The starting design is a 118-residue nanobody directed at ribosome hibernation promoting factor from Phycisphaerales. All structures and binding effects here are model predictions, and experiments could show something different.

Target sequence: MQIQVNPGDVDHSDAIETFVEEQVTHALRHHAEQVTRVEVHLRDMNGPKSGKDKRCMIEVRLAGHDPIAVEEDATSLYDAITKAAGKLQRAVQRKIERHEAHKSTP

Starting design: EVQLVESGGGLVQPGGSLRLSCAASGYTGSFEFEGWYRQAPGKGREFVAAIIDDGTTVYADSVKGRFTISRDNSKNTVYLQMNSLRAEDTAVYYCAAVRLGGTITDYWGQGTQVTVSS

Structure prediction before any mutation:
Amino acid sequence: MQIQVNPGDVDHSDAIETFVEEQVTHALRHHAEQVTRVEVHLRDMNGPKSGKDKRCMIEVRLAGHDPIAVEEDATSLYDAITKAAGKLQRAVQRKIERHEAHKSTP
Amino acid sequence: EVQLVESGGGLVQPGGSLRLSCAASGYTGSFEFEGWYRQAPGKGREFVAAIIDDGTTVYADSVKGRFTISRDNSKNTVYLQMNSLRAEDTAVYYCAAVRLGGTITDYWGQGTQVTVSS
Repeated sequence: MQIQVNPGDVDHSDAIETFVEEQVTHALRHHAEQVTRVEVHLRDMNGPKSGKDKRCMIEVRLAGHDPIAVEEDATSLYDAITKAAGKLQRAVQRKIERHEAHKSTP
Repeated sequence: EVQLVESGGGLVQPGGSLRLSCAASGYTGSFEFEGWYRQAPGKGREFVAAIIDDGTTVYADSVKGRFTISRDNSKNTVYLQMNSLRAEDTAVYYCAAVRLGGTITDYWGQGTQVTVSS
């Protein structure tokens, strides 16, 4: 599984990059053999009326399936990352499980 | 000047416990994130545990259920309680803190050695 972290508007941070890799690896642990590439995009957005000014977007390429993308906004970058990773886990699990389960239609 | 000072490392037998401390000085605000990372010889640095500004804790899979991170705001100190230690936990443990404020700033301690050996 190959993970590319693109900091976008935020400066490079070894602490954040290492954290992102851990969160993504954990989120995809049950499907790692099907994952060919992960791209993570981080942004620091300045919205004067929004407390949610950090964004994490994750795109996953899966062997044999269409790509999946998820996105979360939050007030902290770490929170955006953790929420996006959780969303990714659920989206990938549903996509793979639905594909396999269609054979069981009553 | 922000300084992070780790303490509490040492030699311990498998199944033993250690508590690491990370005292922060030279900073009057709050960090977005405080946490622990570790690096074994010949390996890259890996995430261990973190506590974020709202008190939420996050753990690497390899340490869940064995390690507990906590923060004492009155002492500006973050702790890592390490129980049920295993040989694979042997590493230099680094405290890290991240500040967001126009730019991202990482602060790192110098590291404390943890060795788990029979």

Residues are numbered sequentially along each chain, without an antibody numbering scheme. The binder lies across two target helices, using both its framework and its CDR loops. Along the first helix, binder Y37 and W108 cover target D14, A15 and T18, binder F47 and V58 gather around F19 and E22, and binder D61 hydrogen-bonds to H26. In CDR3, D106 hydrogen-bonds to target S13 and the backbone of D14 and A15, while I104 rests against target V10 and I16. On the second helix, target Y78 meets binder F33, I52 and V98.

Each trial modifies the template, the best design so far, and is judged against it.

## Trial 1: V98I

The V98I variant is predicted to associate with the target less readily than the template. In CDR3, valine lies against target Y78. Isoleucine keeps that contact and also reaches target A15, so the contacts alone do not explain the decline. Valine stays.

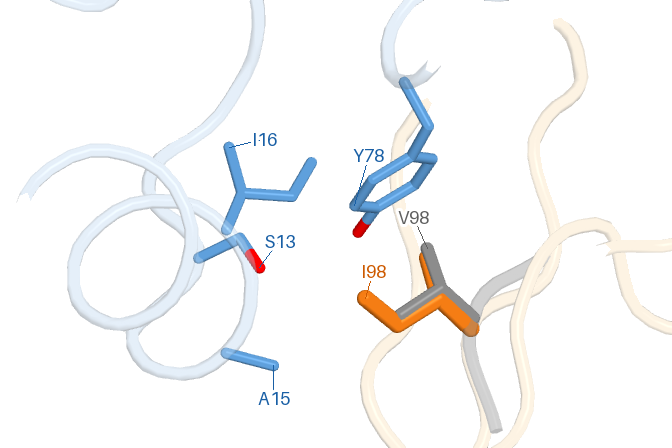
V98I beside target S13, A15, I16 and Y78, with the old side chain gray, the new one orange and target residues blue. Only one of the repeated predictions is pictured each time, with dashes for its possible hydrogen bonds; some don't hold up in repeat predictions, and the text doesn't count them.

## Trial 2: F33R + I104L

With F33R + I104L, the modelled binder appears to bind far less tightly. No reliable pose emerges to replace the nonpolar contacts of F33 with target Y78 and of I104 with target V10 and I16. The pair adds a charge to CDR1 and moves a side-chain branch in CDR3, and the two effects cannot be separated. Neither is kept.

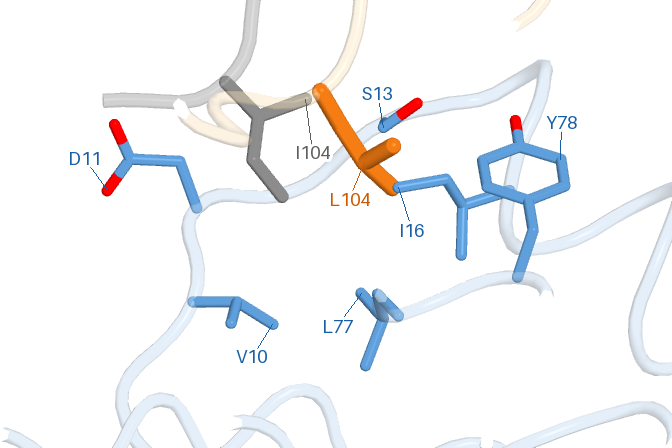
I104L, laid onto the template's pose, with target V10, D11, S13, I16, L77 and Y78.

## Trial 3: F33Y

F33Y is predicted to reduce binding. Tyrosine preserves the ring contact with target Y78 and extends to target F19. Its hydroxyl may be costly to bury among aromatic rings without a hydrogen-bond partner, though the contacts do not establish this. The template is unchanged.

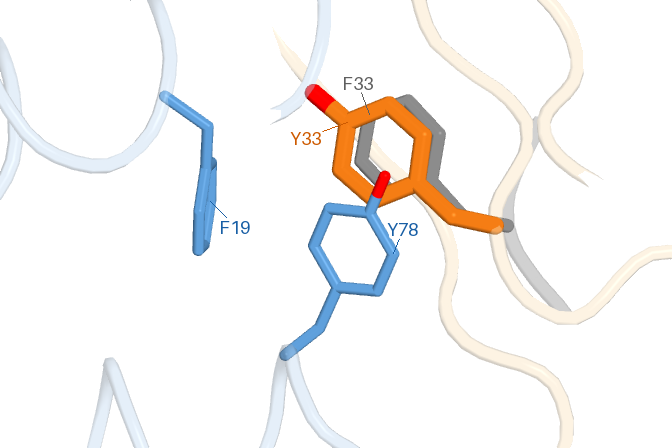
F33Y with target F19 and Y78.

## Trial 4: D106H

Following D106H, the computed complex is much less stable. Aspartate sits at the beginning of the first target helix, hydrogen-bonding to S13 and the backbone of D14 and A15. A helix exposes backbone NH groups at this end, making it a natural site for a carboxylate. Histidine yields no dependable pose, plausibly because it cannot supply this cap, and is dropped.

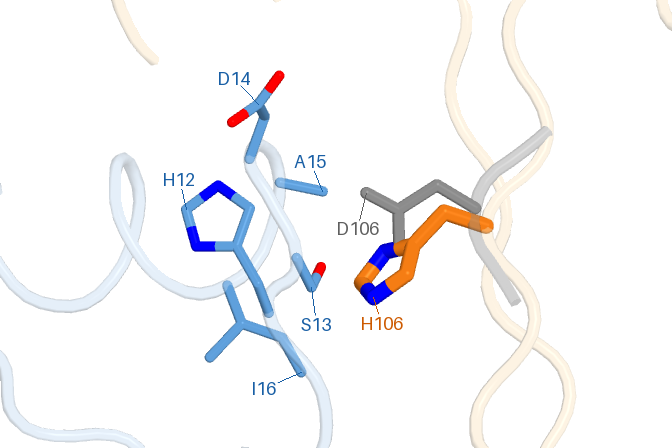
D106H, laid onto the template's pose, with target H12 through I16.

## Trial 5: E32R + F33V

After E32R + F33V, the binder is expected to show a large loss in affinity. In the template's CDR1, E32 only grazes target S76, L77 and Y78, while F33 rests against Y78. The variant cannot be placed with confidence. This trial cannot apportion the loss between the charge reversal and the removal of the ring, and the pair is set aside.

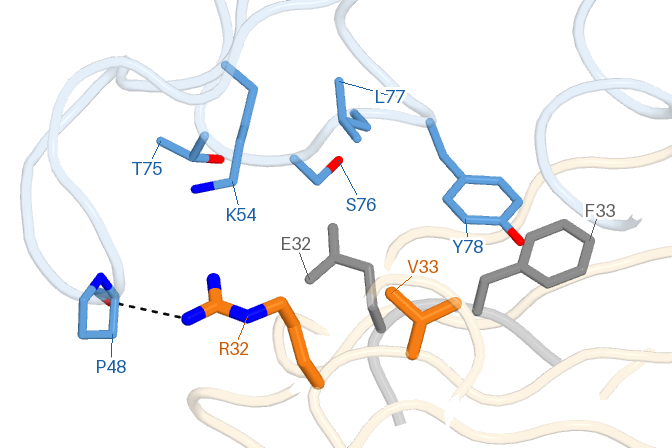
E32R + F33V with target K54, S76, L77 and Y78.

## Trial 6: V98F + D106N

Carrying V98F + D106N, the binder is probably far weaker than the template, according to the prediction. Phenylalanine adds bulk where valine meets target Y78, and asparagine removes the charge from the cap at target S13 to A15. Either could account for the lack of a settled pose. Both original residues remain.

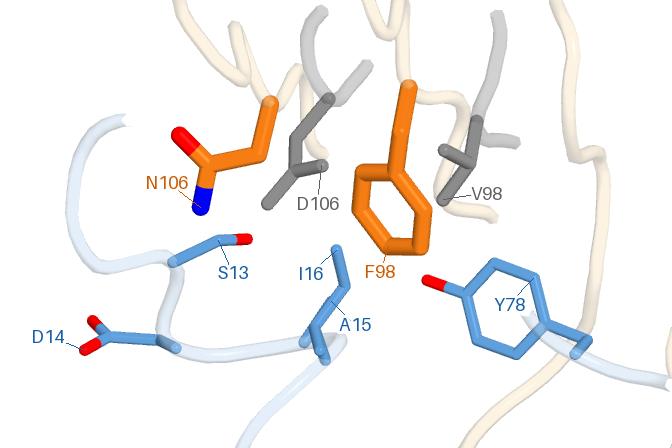
V98F + D106N with target S13 through I16 and Y78.

## Trial 7: D106Y

The D106Y variant is predicted to associate much less readily. Tyrosine can form hydrogen bonds, but its neutral hydroxyl sits at the end of a large ring, a poor match for the compact carboxylate facing target S13, D14 and A15. As with histidine, the binding mode becomes uncertain, and aspartate is retained.

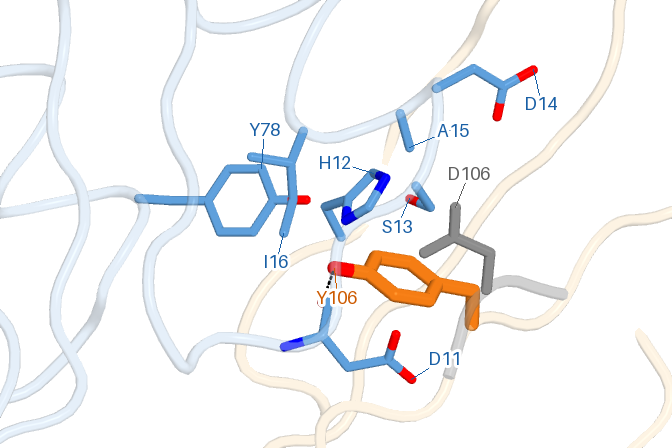
D106Y with target D11 through I16 and Y78.

## Trial 8: F33Q

With F33Q, the binder appears in the model to hold the target far less tightly. A flexible amide replaces the nonpolar surface against target Y78, and no credible pose results. Together with F33Y, this suggests that polar groups are unwelcome here. Glutamine is discarded.

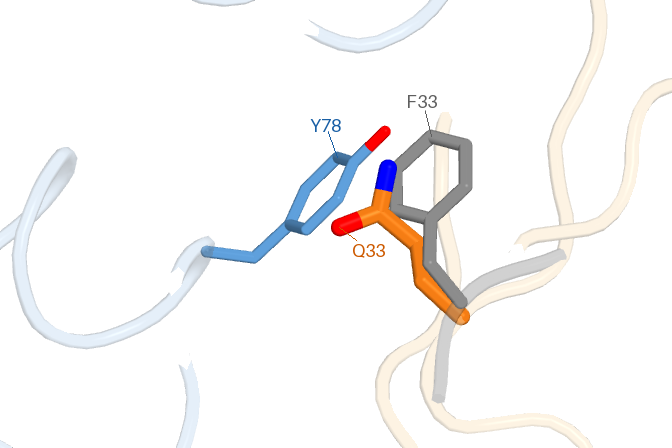
F33Q, laid onto the template's pose, with target Y78.

## Trial 9: V98M

The predicted effect of V98M is a sharp reduction in binding. Methionine is nonpolar like valine, but longer, unbranched and more flexible, and it leaves the complex without a well-defined arrangement. Hydrophobicity alone is evidently insufficient beside target Y78, so valine stays.

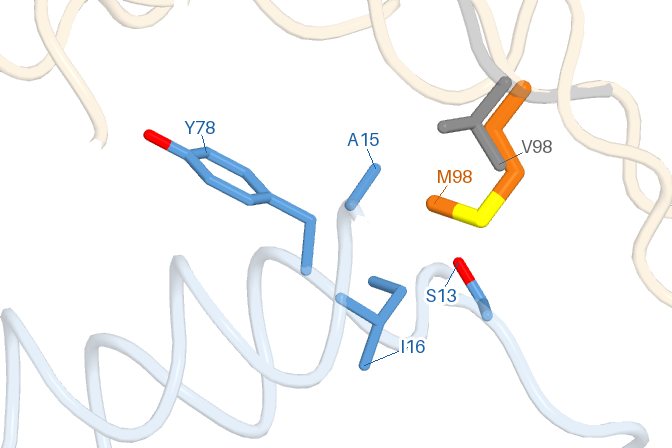
V98M with target S13, A15, I16 and Y78.

## Trial 10: V98Y

Following V98Y, the modelled complex is less stable. A large ring replaces valine next to target Y78, and the variant's position is unresolved. The loss is smaller than with methionine, so the penalty does not simply follow side-chain size. The template stands.

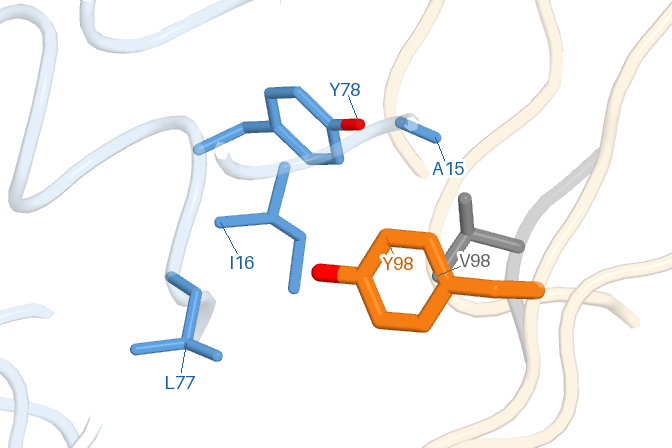
V98Y with target A15, I16, L77 and Y78.

## Trial 11: I104R

After I104R, the binder is expected to gain affinity. Isoleucine's contacts with target V10 and I16 disappear, and arginine finds no persistent partner, while binder V98 now reaches I16. CDR3 may settle differently with a water-loving residue here, and a positive charge may suit the acidic target surface nearby. Both explanations are inferences. I104R enters the template.

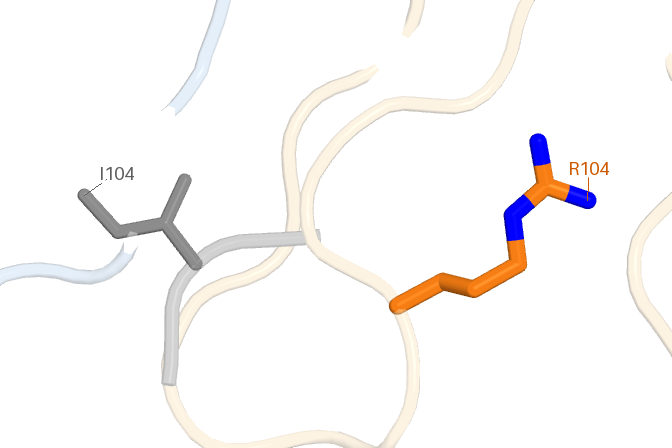
I104R, with the preceding binder laid onto the variant's pose and no target residue close enough to draw.

## Trial 12: V58F

Carrying V58F, the design is predicted to be a stronger binder. In the current template, this CDR2 valine touches target F19 and Y78. Phenylalanine keeps both and reaches T82, probably covering the nonpolar surface between the helices more fully. Elsewhere, binder E32 now lies against target Y78 and hydrogen-bonds to it, binder A60 meets target E22, and V98 leaves target I16. V58F is carried forward alongside I104R.

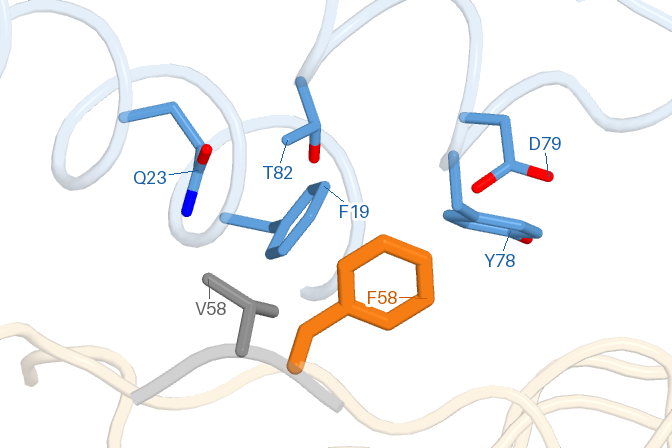
V58F with target F19, Q23, Y78, D79 and T82.

## Trial 13: V98Q

The V98Q variant is computed to associate less readily than the template. Valine now only brushes target S13, A15 and Y78, whereas glutamine hydrogen-bonds to S13 and Y78 and contacts I16. Binder R104 also reaches target I16 and L77. However, binder E32 loses its hold on Y78, and binder T103 parts from target D11. The new bonds apparently fail to repay this rearrangement, and valine is kept.

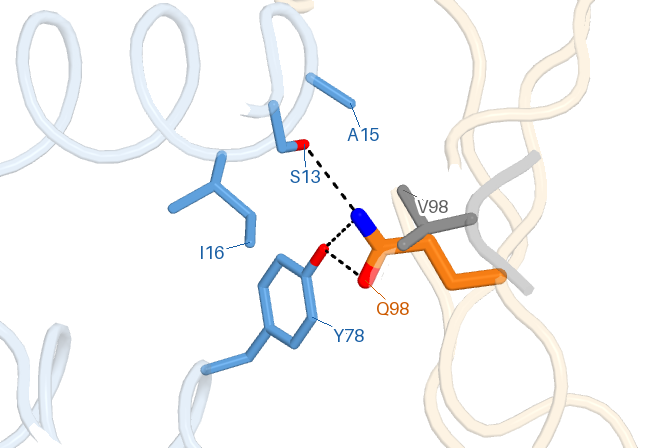
V98Q with target S13, A15, I16 and Y78.

## Trial 14: E32R

With E32R, predicted binding is far less tight. Glutamate accepts a hydrogen bond from target Y78, a role arginine cannot fill, and the new side chain hardly reaches the ring. In CDR3, T103 loses target D11, and R104 loses both target V10 and a salt bridge to target D44 present in this template. E32R could therefore have sufficed for the loss in trial 5, although the template then differed. It is not adopted.

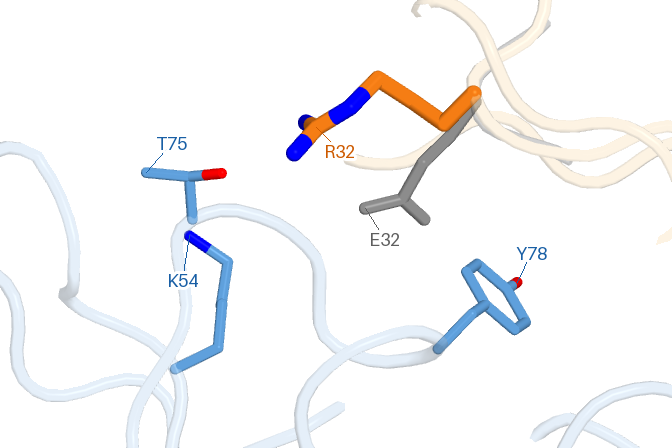
E32R with target K54, T75 and Y78.

## Trial 15: A96R

A96R is predicted to reduce binding greatly. This alanine, at the base of CDR3, makes only glancing contact with target A15, and arginine gives no trustworthy pose. A long cationic side chain probably has too little room beside the helix end capped by binder D106. A light contact need not mean spare space, and alanine remains.

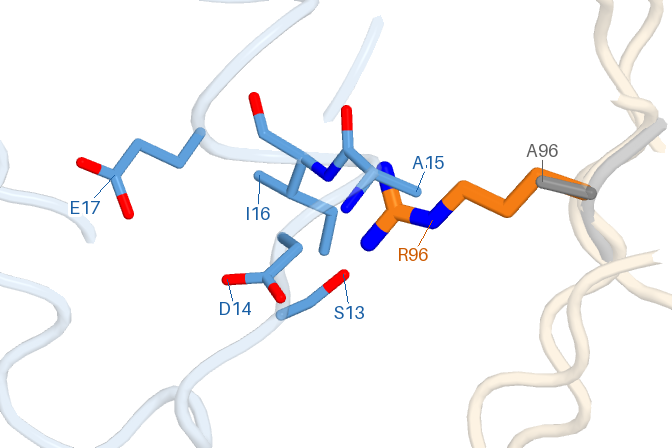
A96R, laid onto the template's pose, with target S13 through E17.

## Trial 16: R104L

Following R104L, the computed complex is markedly less stable. Arginine touches target V10, bonds through its backbone to D11 and pairs with D44. Leucine instead lies against target S13 and I16, binder L100 meets target K54, and binder E32 loses its hydrogen bond to Y78. As with the original isoleucine, a nonpolar residue here contacts I16 and may draw CDR3 into a less favorable arrangement. Arginine stays.

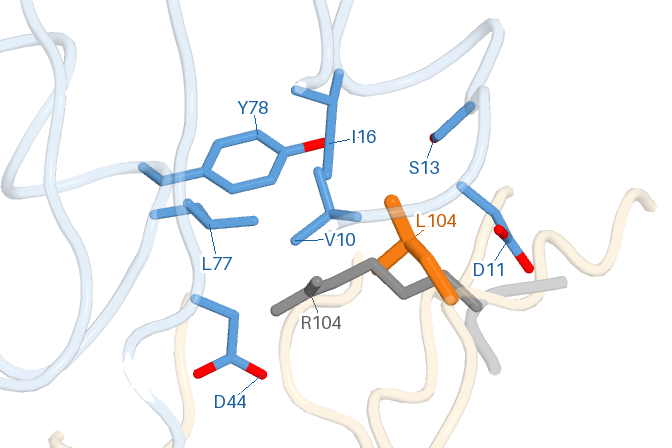
R104L with target V10, D11, S13, I16, D44, L77 and Y78.

## Trial 17: E32A

After E32A, a large loss in affinity is expected. Alanine gives up the hydrogen bond and contact with target Y78 and finds no lasting replacement. Binder T103 and R104 also lose their contacts with target V10 and D11. Since no positive charge is introduced this time, glutamate itself seems to help position the binder. It is retained.

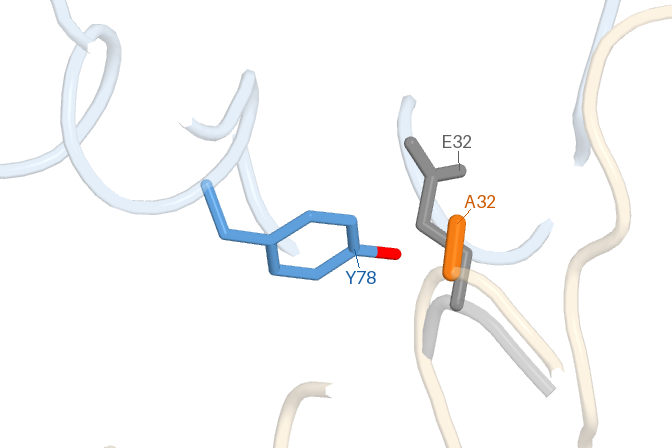
E32A with target Y78.

## Trial 18: V98T

Carrying V98T, the design is predicted to be a far weaker binder. Threonine resembles valine in shape, but sits closer against target I16 and Y78 and hydrogen-bonds to the latter. Binder E32 loses its own bond to Y78, F58 leaves that ring, and T103 leaves target D11. As with glutamine, a polar group here appears to compete for Y78 at the expense of other contacts. The template is unchanged.

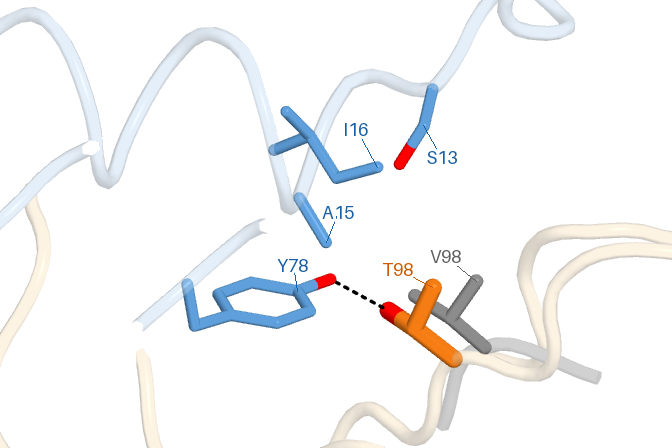
V98T with target S13, A15, I16 and Y78.

## Trial 19: F33V + R104K

The F33V + R104K variant is predicted to associate more readily than the template. Valine keeps phenylalanine's contact with target Y78 but gives up F19. Lysine preserves the positive charge while keeping none of arginine's contacts with target V10, D11 and D44.

Target Y78 changes partners, leaving binder E32 and I52, meeting A50 and hydrogen-bonding to Y37. E32 now bonds to the backbone of target L77. The smaller residue at 33 may make room for this, but neither substitution is tested alone, so the gain belongs to the pair. Both are kept.

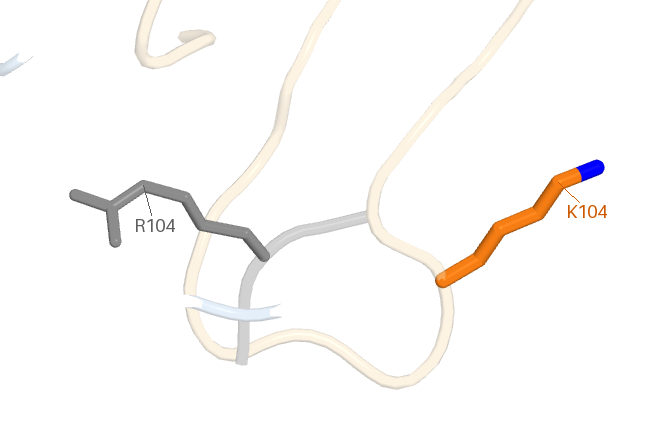
R104K, with the preceding binder laid onto the variant's pose and no target residue close enough to draw.

## The final design

The best design overall differs from the start by F33V + V58F + I104K. It is predicted to bind far better, with a confidently modelled interface.

Final sequence: EVQLVESGGGLVQPGGSLRLSCAASGYTGSFEVEGWYRQAPGKGREFVAAIIDDGTTFYADSVKGRFTISRDNSKNTVYLQMNSLRAEDTAVYYCAAVRLGGTKTDYWGQGTQVTVSS

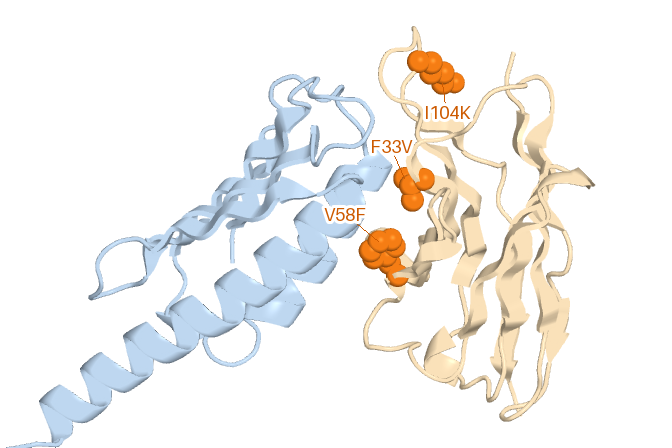
The whole final complex, with the target pale blue, the binder pale orange and side chains that differ from the start as orange spheres.

## What this target wants from a binder

The predictions favor a cap for the first target helix and a mostly nonpolar enclosure for target Y78. Binder D106 supplies the cap at target S13 to A15, and every variant lacking it fares far worse, even though it lies near the like charge of target D14. Binder Y37, F47, A60, D61 and W108 line the same helix, but their alternatives are untested.

Around target Y78, the favored residues are an aromatic at binder 58, spanning target F19 to T82, and a nonpolar residue at 33, either phenylalanine or valine paired with K104. Glutamate at 32 provides a hydrogen-bond acceptor for target Y78 or the L77 backbone. In CDR3, the models prefer alanine to arginine at 96, valine to every alternative tried at 98, and a long cationic residue at 104, even without a fixed partner.

They disfavor polar groups at 33, arginine or alanine at 32, aliphatic residues at 104, and larger or polar side chains at 98. Above all, they discourage adding a local contact at the expense of the existing network around target Y78.